Mutational analysis of a nanobody designed against a DUF4253 domain-containing protein

The target is a DUF4253 domain-containing protein from Gammaproteobacteria.

Target sequence: MNEFDIIKEKKTNGANYDLSSEDIINKLIDWNSKYGVSISHVDHNRFEISFTTLPDNLEALAQDIYSFCPDIIEQGYGCLDEMIEMFEESEQLIPDSIKEQIEGVDLNDDGYGLKVLQNVMSKDKKLVLWWD

Starting nanobody (the binder), numbered sequentially along its chain: QVQLQESGGGLVQAGGSLRLSCAASGRTSNIDTMGWYRQAPGKERELVATINRNRIPNYADSVRGRFTIARDNAKNTVYLQMNSLNPEDTAVYYCNAIAAFRFWGIEFDYWGQGTQVTVSS

All structures and outcomes described here are computed, and none rests on a binding measurement.

1. The p.Ser29Arg/p.Phe101Leu/p.Phe103Met variant is predicted to bind far less tightly than the current lead, which is the starting design. In the lead, CDR1 Ser29 hydrogen-bonds to target Glu82. In CDR3, Phe101 lies against target Cys79, Glu82, Met83 and Met86, and Phe103 against Ile72, Gly76, Tyr77 and Trp130. The candidate has no reliable pose, but flexible aliphatic chains may replace these rings poorly.

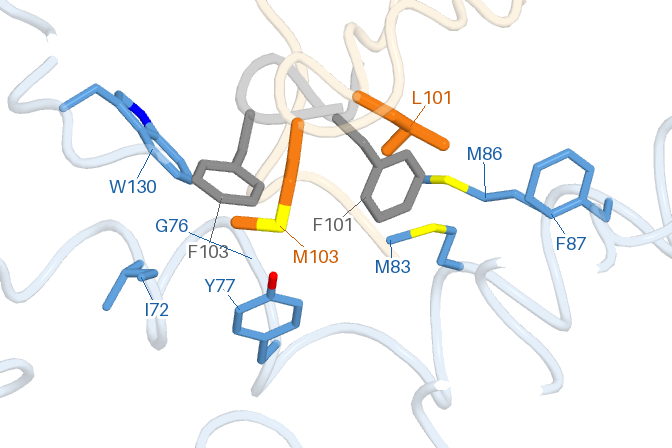
Mutations p.Phe103Met/p.Phe101Leu near target Tyr77, Met83, Met86 and Trp130, with old side chains gray, new ones orange and target residues blue. These views use one predicted model apiece and draw its polar contacts as dashes; the text counts only contacts that most of the models share.

2. Introduced into the binder, p.Ser29Tyr/p.Phe101Tyr/p.Trp104Ser gives a much lower predicted affinity, and the candidate cannot be placed with confidence. The lead's CDR3 Trp104 hydrogen-bonds to the backbone of target Gly76 and contacts Tyr77, Leu80, Met83, Ile98 and Gln101. Serine probably leaves this largely hydrophobic site unfilled, although either new tyrosine could contribute to the loss.

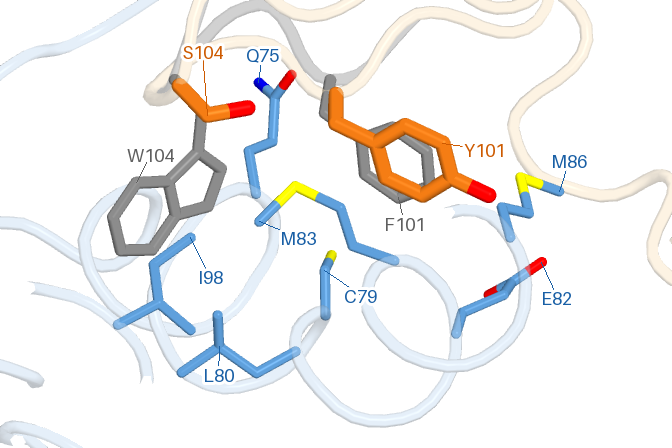
Mutations p.Trp104Ser/p.Phe101Tyr, overlaid on the lead's pose, near target Cys79, Leu80, Met83 and Ile98.

3. Predicted binding strength for p.Ser29Asn/p.Ile106Leu/p.Phe108Arg is far below that of the current lead. Before mutation, CDR3 Ile106 and Phe108 both cover target Met83 and Phe87, with Phe108 also reaching Met86. No dependable pose emerges, but a charged arginine is plausibly a poor partner for this nonpolar surface.

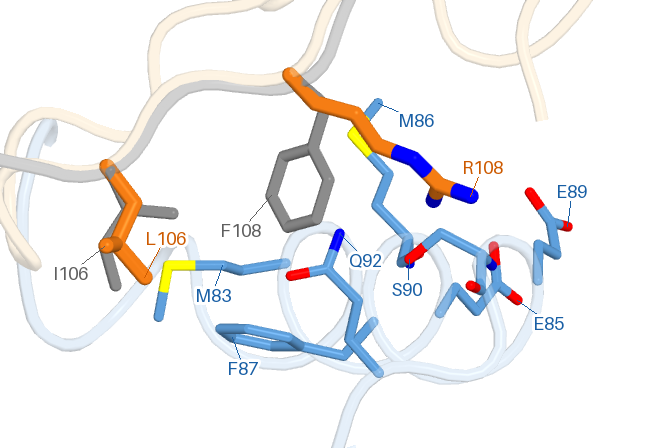
Mutations p.Phe108Arg/p.Ile106Leu, overlaid on the lead's pose, near target Met83, Met86 and Phe87.

4. The candidate p.Ser29Asn/p.Ala99Gly/p.Tyr110Glu is predicted to be a much worse binder, and its placement is uncertain. In the lead's CDR3, Ala99 rests on target Met86 and Tyr110 only grazes it, so these contacts hardly explain so large a loss. Glycine may loosen the loop, and glutamate adds negative charge near an acidic helix.

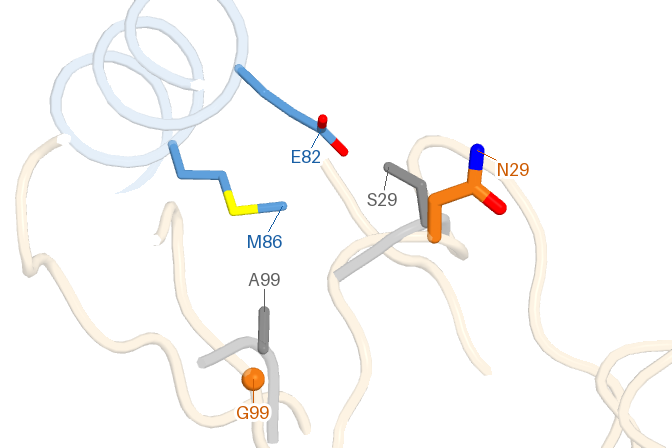
Mutations p.Ser29Asn/p.Ala99Gly, overlaid on the lead's pose, with target Glu82 and Met86.

5. The complex with p.Ser29Gly/p.Trp104Ser/p.Phe108Leu is predicted to be much weaker than that with the current lead. The binder gives up the hydroxyl that bonds to target Glu82 and both rings flanking target Met83. With no trustworthy pose, reduced hydrophobic burial is only a likely explanation.

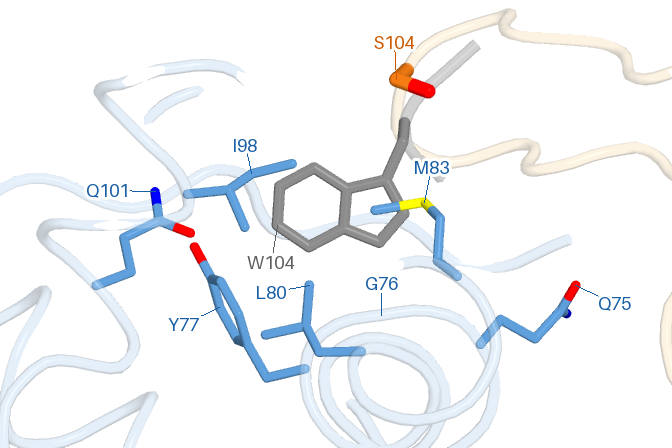
Mutation p.Trp104Ser, overlaid on the lead's pose, among target Gly76, Tyr77, Leu80 and Ile98.

6. With p.Arg27Ile/p.Ser29Asp/p.Phe108Asn, predicted affinity is severely compromised and no convincing pose is found. The lead's CDR1 Arg27 forms salt bridges with target Asp81 and Glu85, which isoleucine cannot make. Aspartate may also repel target Glu82, while asparagine offers little to the nonpolar patch that binder Phe108 covers.

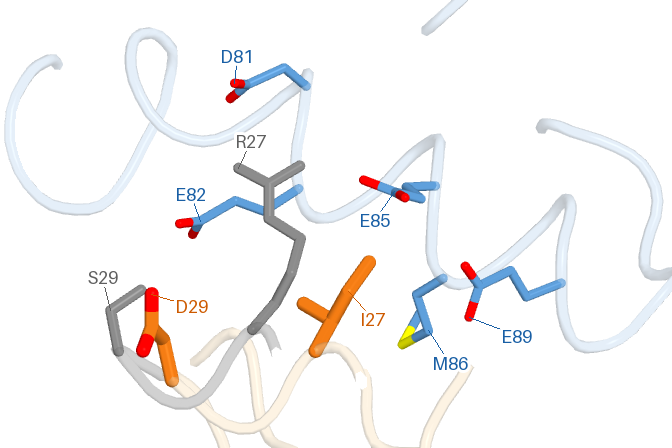
Mutations p.Arg27Ile/p.Ser29Asp near target Asp81, Glu82 and Glu85.

7. Binding of p.Ser29Thr/p.Phe101Leu/p.Phe103Asn is predicted to be weaker than for the current lead. Binder Thr29 and Asn30 lack the earlier hydrogen bonds to target Glu82, and Leu101 shifts from target Cys79 and Glu82 toward Phe87. Binder Asn103 hydrogen-bonds to target Trp130 and the Ile72 backbone but no longer packs against Gly76 or Trp130. The new bonds apparently fail to offset these losses and the approach of binder Asp32 to the like-charged target Asp132.

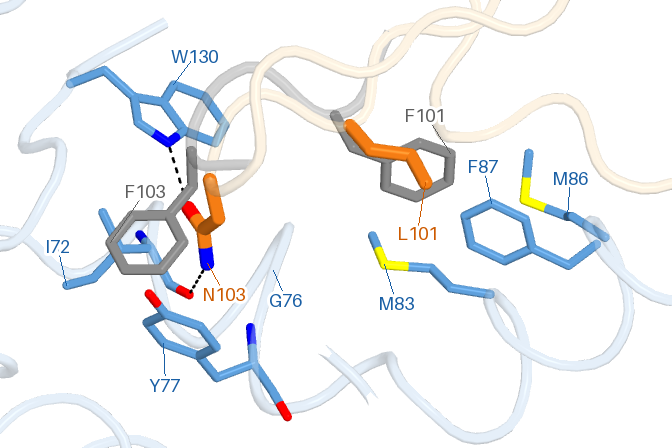
Mutations p.Phe103Asn/p.Phe101Leu, with the lead overlaid on the new pose, near target Ile72, Tyr77, Met86 and Trp130.

8. The combination p.Arg27Tyr/p.Ser29Leu/p.Arg102Ser is expected to make a far worse binder. Tyr27 leans on target Glu82 and Met86 but cannot retain the salt bridges to Asp81 and Glu85. Binder Leu29 and Ser102 make no lasting contact, whereas CDR3 Arg102 in the lead lies against target Trp130 and pairs with Asp132. Removing two positive charges probably costs much against so acidic a surface.

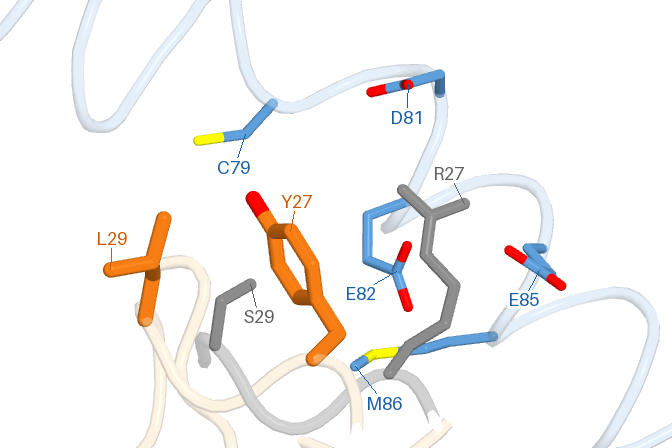
Mutations p.Arg27Tyr/p.Ser29Leu near target Asp81, Glu82, Glu85 and Met86.

9. The target is predicted to hold p.Ser29Arg/p.Phe101Val/p.Tyr110Asn far less tightly than the current lead, and the pose is unresolved. Valine is probably too short to span target Cys79, Met83 and Met86 as binder Phe101 does. Its effect cannot be separated from the new arginine or the loss of the peripheral tyrosine.

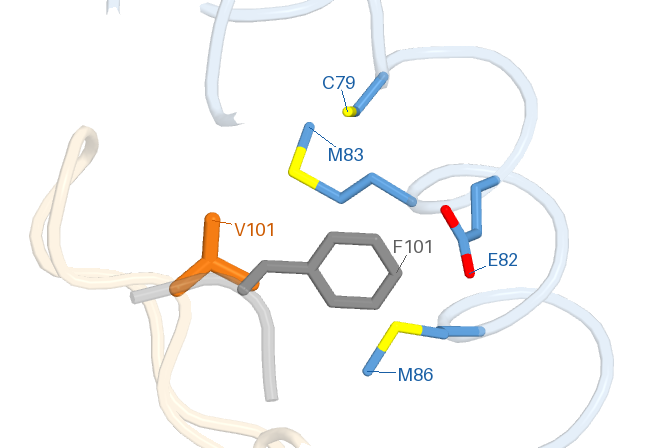
Mutation p.Phe101Val near target Cys79, Glu82, Met83 and Met86.

10. Introducing p.Ser29Pro/p.Trp104Glu/p.Tyr110Glu sharply lowers predicted affinity and leaves no credible pose. A glutamate in the site of binder Trp104 would put a charge among target Leu80, Met83 and Ile98, probably at considerable cost. Proline also removes the hydroxyl directed at target Glu82, and Glu110 adds further negative charge to the binder.

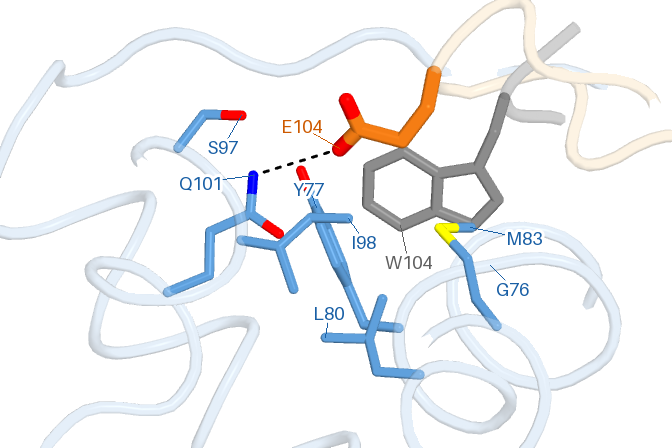
Mutation p.Trp104Glu among target Tyr77, Leu80, Met83 and Ile98.

11. Predicted binding strength for p.Ile31Leu/p.Arg102Lys/p.Trp104Phe is about level with the current lead, which is retained. Binder Phe104 loses the hydrogen bond to target Gly76 and the contact with Gln101 but keeps the hydrophobic packing, suggesting that an aromatic ring matters more than that bond. Binder Lys102 stays against target Trp130 without the salt bridge to Asp132. Neither residue at CDR1 position 31 steadily touches the target.

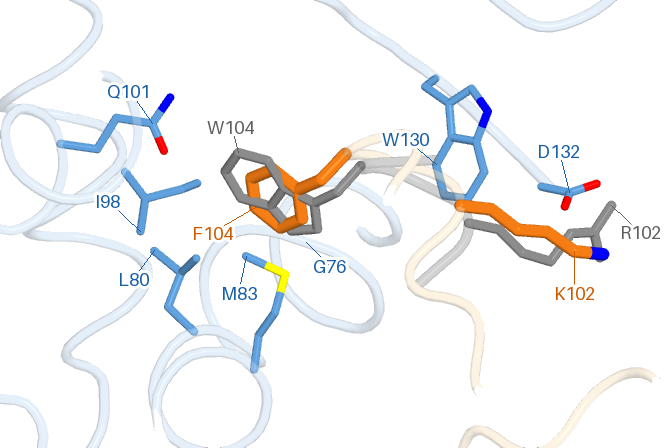
Mutations p.Trp104Phe/p.Arg102Lys near target Gly76, Leu80, Trp130 and Asp132.

12. The candidate p.Ser29Arg/p.Ala99Val/p.Trp104Phe is predicted to be a better binder and becomes the current lead. Arg29 replaces the hydrogen bond to target Glu82 with a salt bridge, Val99 maintains contact with Met86, and Phe104 again fills the hydrophobic site. The charge pair is a plausible source of the gain, but no mutation is tested alone. Binder Arg29 also occurs in candidates 1 and 9, so it evidently does not compensate for their CDR3 changes.

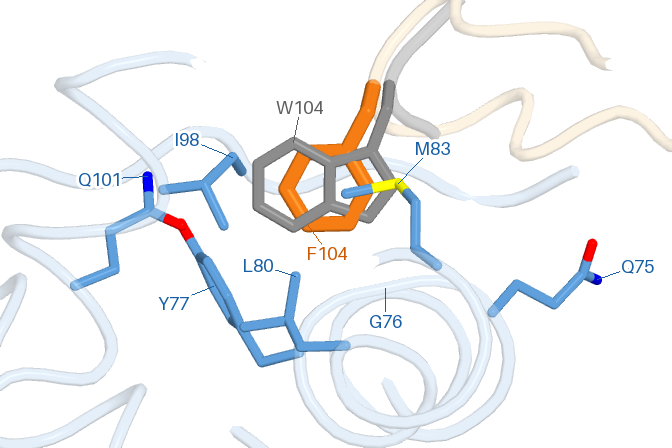
Mutation p.Trp104Phe among target Gly76, Tyr77, Leu80, Met83 and Ile98.

13. The complex with p.Phe103Tyr/p.Phe104Leu/p.Phe108Tyr is predicted to be far weaker than that with the current lead, and it has no well-defined pose. The lead's three phenylalanines cover a mostly nonpolar stretch that includes target Tyr77, Leu80, Met83, Phe87, Val128 and Trp130. The added hydroxyls may be hard to accommodate, and leucine may fill the site at binder position 104 less well than a flat ring.

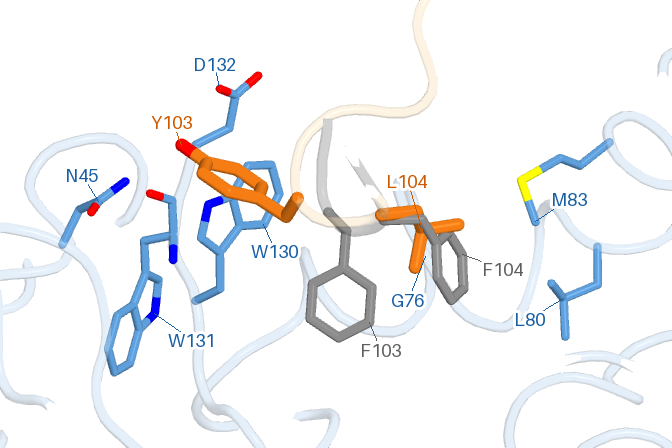
Mutations p.Phe103Tyr/p.Phe104Leu, overlaid on the lead's pose, near target Gly76, Leu80, Met83 and Trp130.

14. Introduced into the current lead, p.Asn30Phe/p.Ile31Leu/p.Ile106Val improves predicted affinity, and all three mutations are carried forward. CDR1 Phe30 exchanges a hydrogen bond to target Glu82 for packing against Gln75 and Cys79, which may enlarge the buried surface. Binder Val106 preserves the contacts with target Met83 and Phe87, while Leu31 remains without a steady partner. Binder Arg27 also moves from target Asp81 and Glu82 toward Met86 and Glu89, so the gain cannot be assigned to one change.

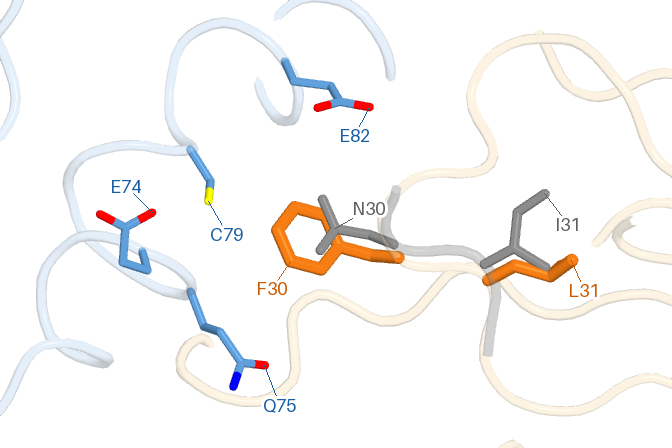
Mutations p.Asn30Phe/p.Ile31Leu near target Gln75, Cys79 and Glu82.

15. Binding of p.Arg102Lys/p.Phe104Val/p.Phe108Tyr is computed to be much weaker than for the current lead. Binder Val104 reaches only target Met83, abandoning Gly76, Tyr77, Leu80 and Ile98. Binder Tyr108 leaves target Phe87 for Ser90 and a hydrogen bond to Gln92, while Lys102 keeps the salt bridge to Asp132 but loses Trp130. Since that lysine is tolerated in candidate 11, lost hydrophobic packing is the likelier cause.

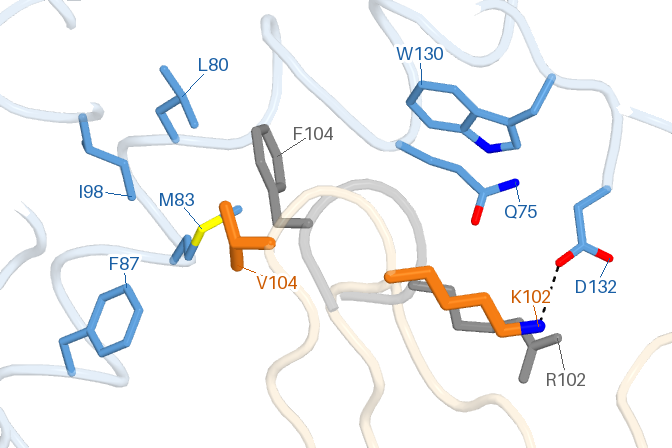
Mutations p.Phe104Val/p.Arg102Lys near target Leu80, Met83, Ile98, Trp130 and Asp132.

16. The candidate p.Val99Ile/p.Phe101Trp/p.Phe103Leu is predicted to be a worse binder than the current lead. Ile99 still touches target Met86, Trp101 trades packing against Cys79 for a hydrogen bond to its backbone, and Leu103 gains Val128 but loses Ile72. Binder Arg102 and CDR2 Arg53 both lose their salt bridges to target Asp132, and Arg102 also leaves Trp130. Changing ring sizes may therefore disturb the neighboring charge pairs.

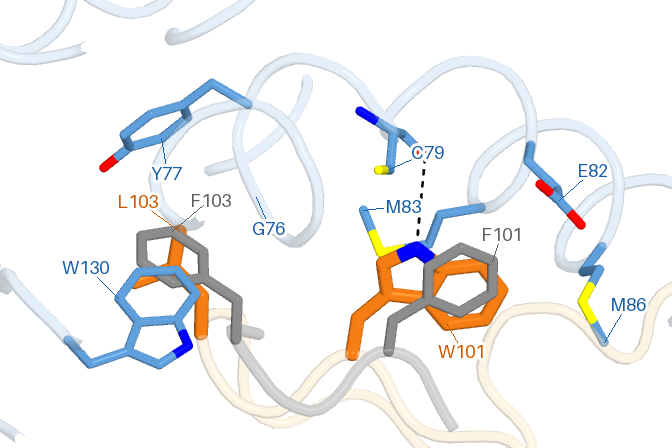
Mutations p.Phe103Leu/p.Phe101Trp near target Tyr77, Cys79, Met83 and Trp130.

The best design overall is candidate 14, which carries p.Ser29Arg/p.Asn30Phe/p.Ile31Leu/p.Ala99Val/p.Trp104Phe/p.Ile106Val. It has a confidently modelled interface and is predicted to bind better than the starting nanobody.

Final sequence: QVQLQESGGGLVQAGGSLRLSCAASGRTRFLDTMGWYRQAPGKERELVATINRNRIPNYADSVRGRFTIARDNAKNTVYLQMNSLNPEDTAVYYCNAIVAFRFFGVEFDYWGQGTQVTVSS

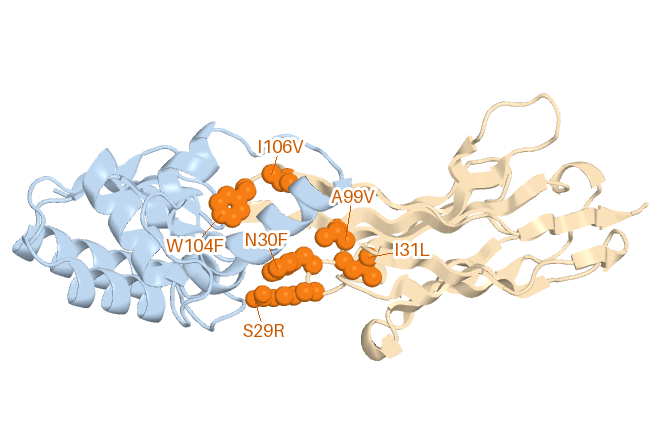
The whole final complex, with the target pale blue, the binder pale orange and side chains that differ from the start as orange spheres.

The predictions favor a binder that lays a hydrophobic CDR3 over target Tyr77, Cys79, Leu80, Met83, Met86, Phe87 and Trp130. Phenylalanine is preferred at binder positions 101, 103 and 108, where every candidate with a replacement fares worse, although always alongside other mutations. Position 104 appears to need a ring, either phenylalanine or tryptophan. Valine suits positions 99 and 106, and phenylalanine at position 30 extends the packing to target Gln75 and Cys79.

Around this core, the predictions favor positive charge: binder Arg27 against target Glu85 and Glu89, Arg29 against Glu82, and Arg53 and Arg102 against Asp132. They disfavor combinations that strip away these charges, add acidic residues, or replace the central rings with aliphatic or polar side chains, even where a new hydrogen bond forms.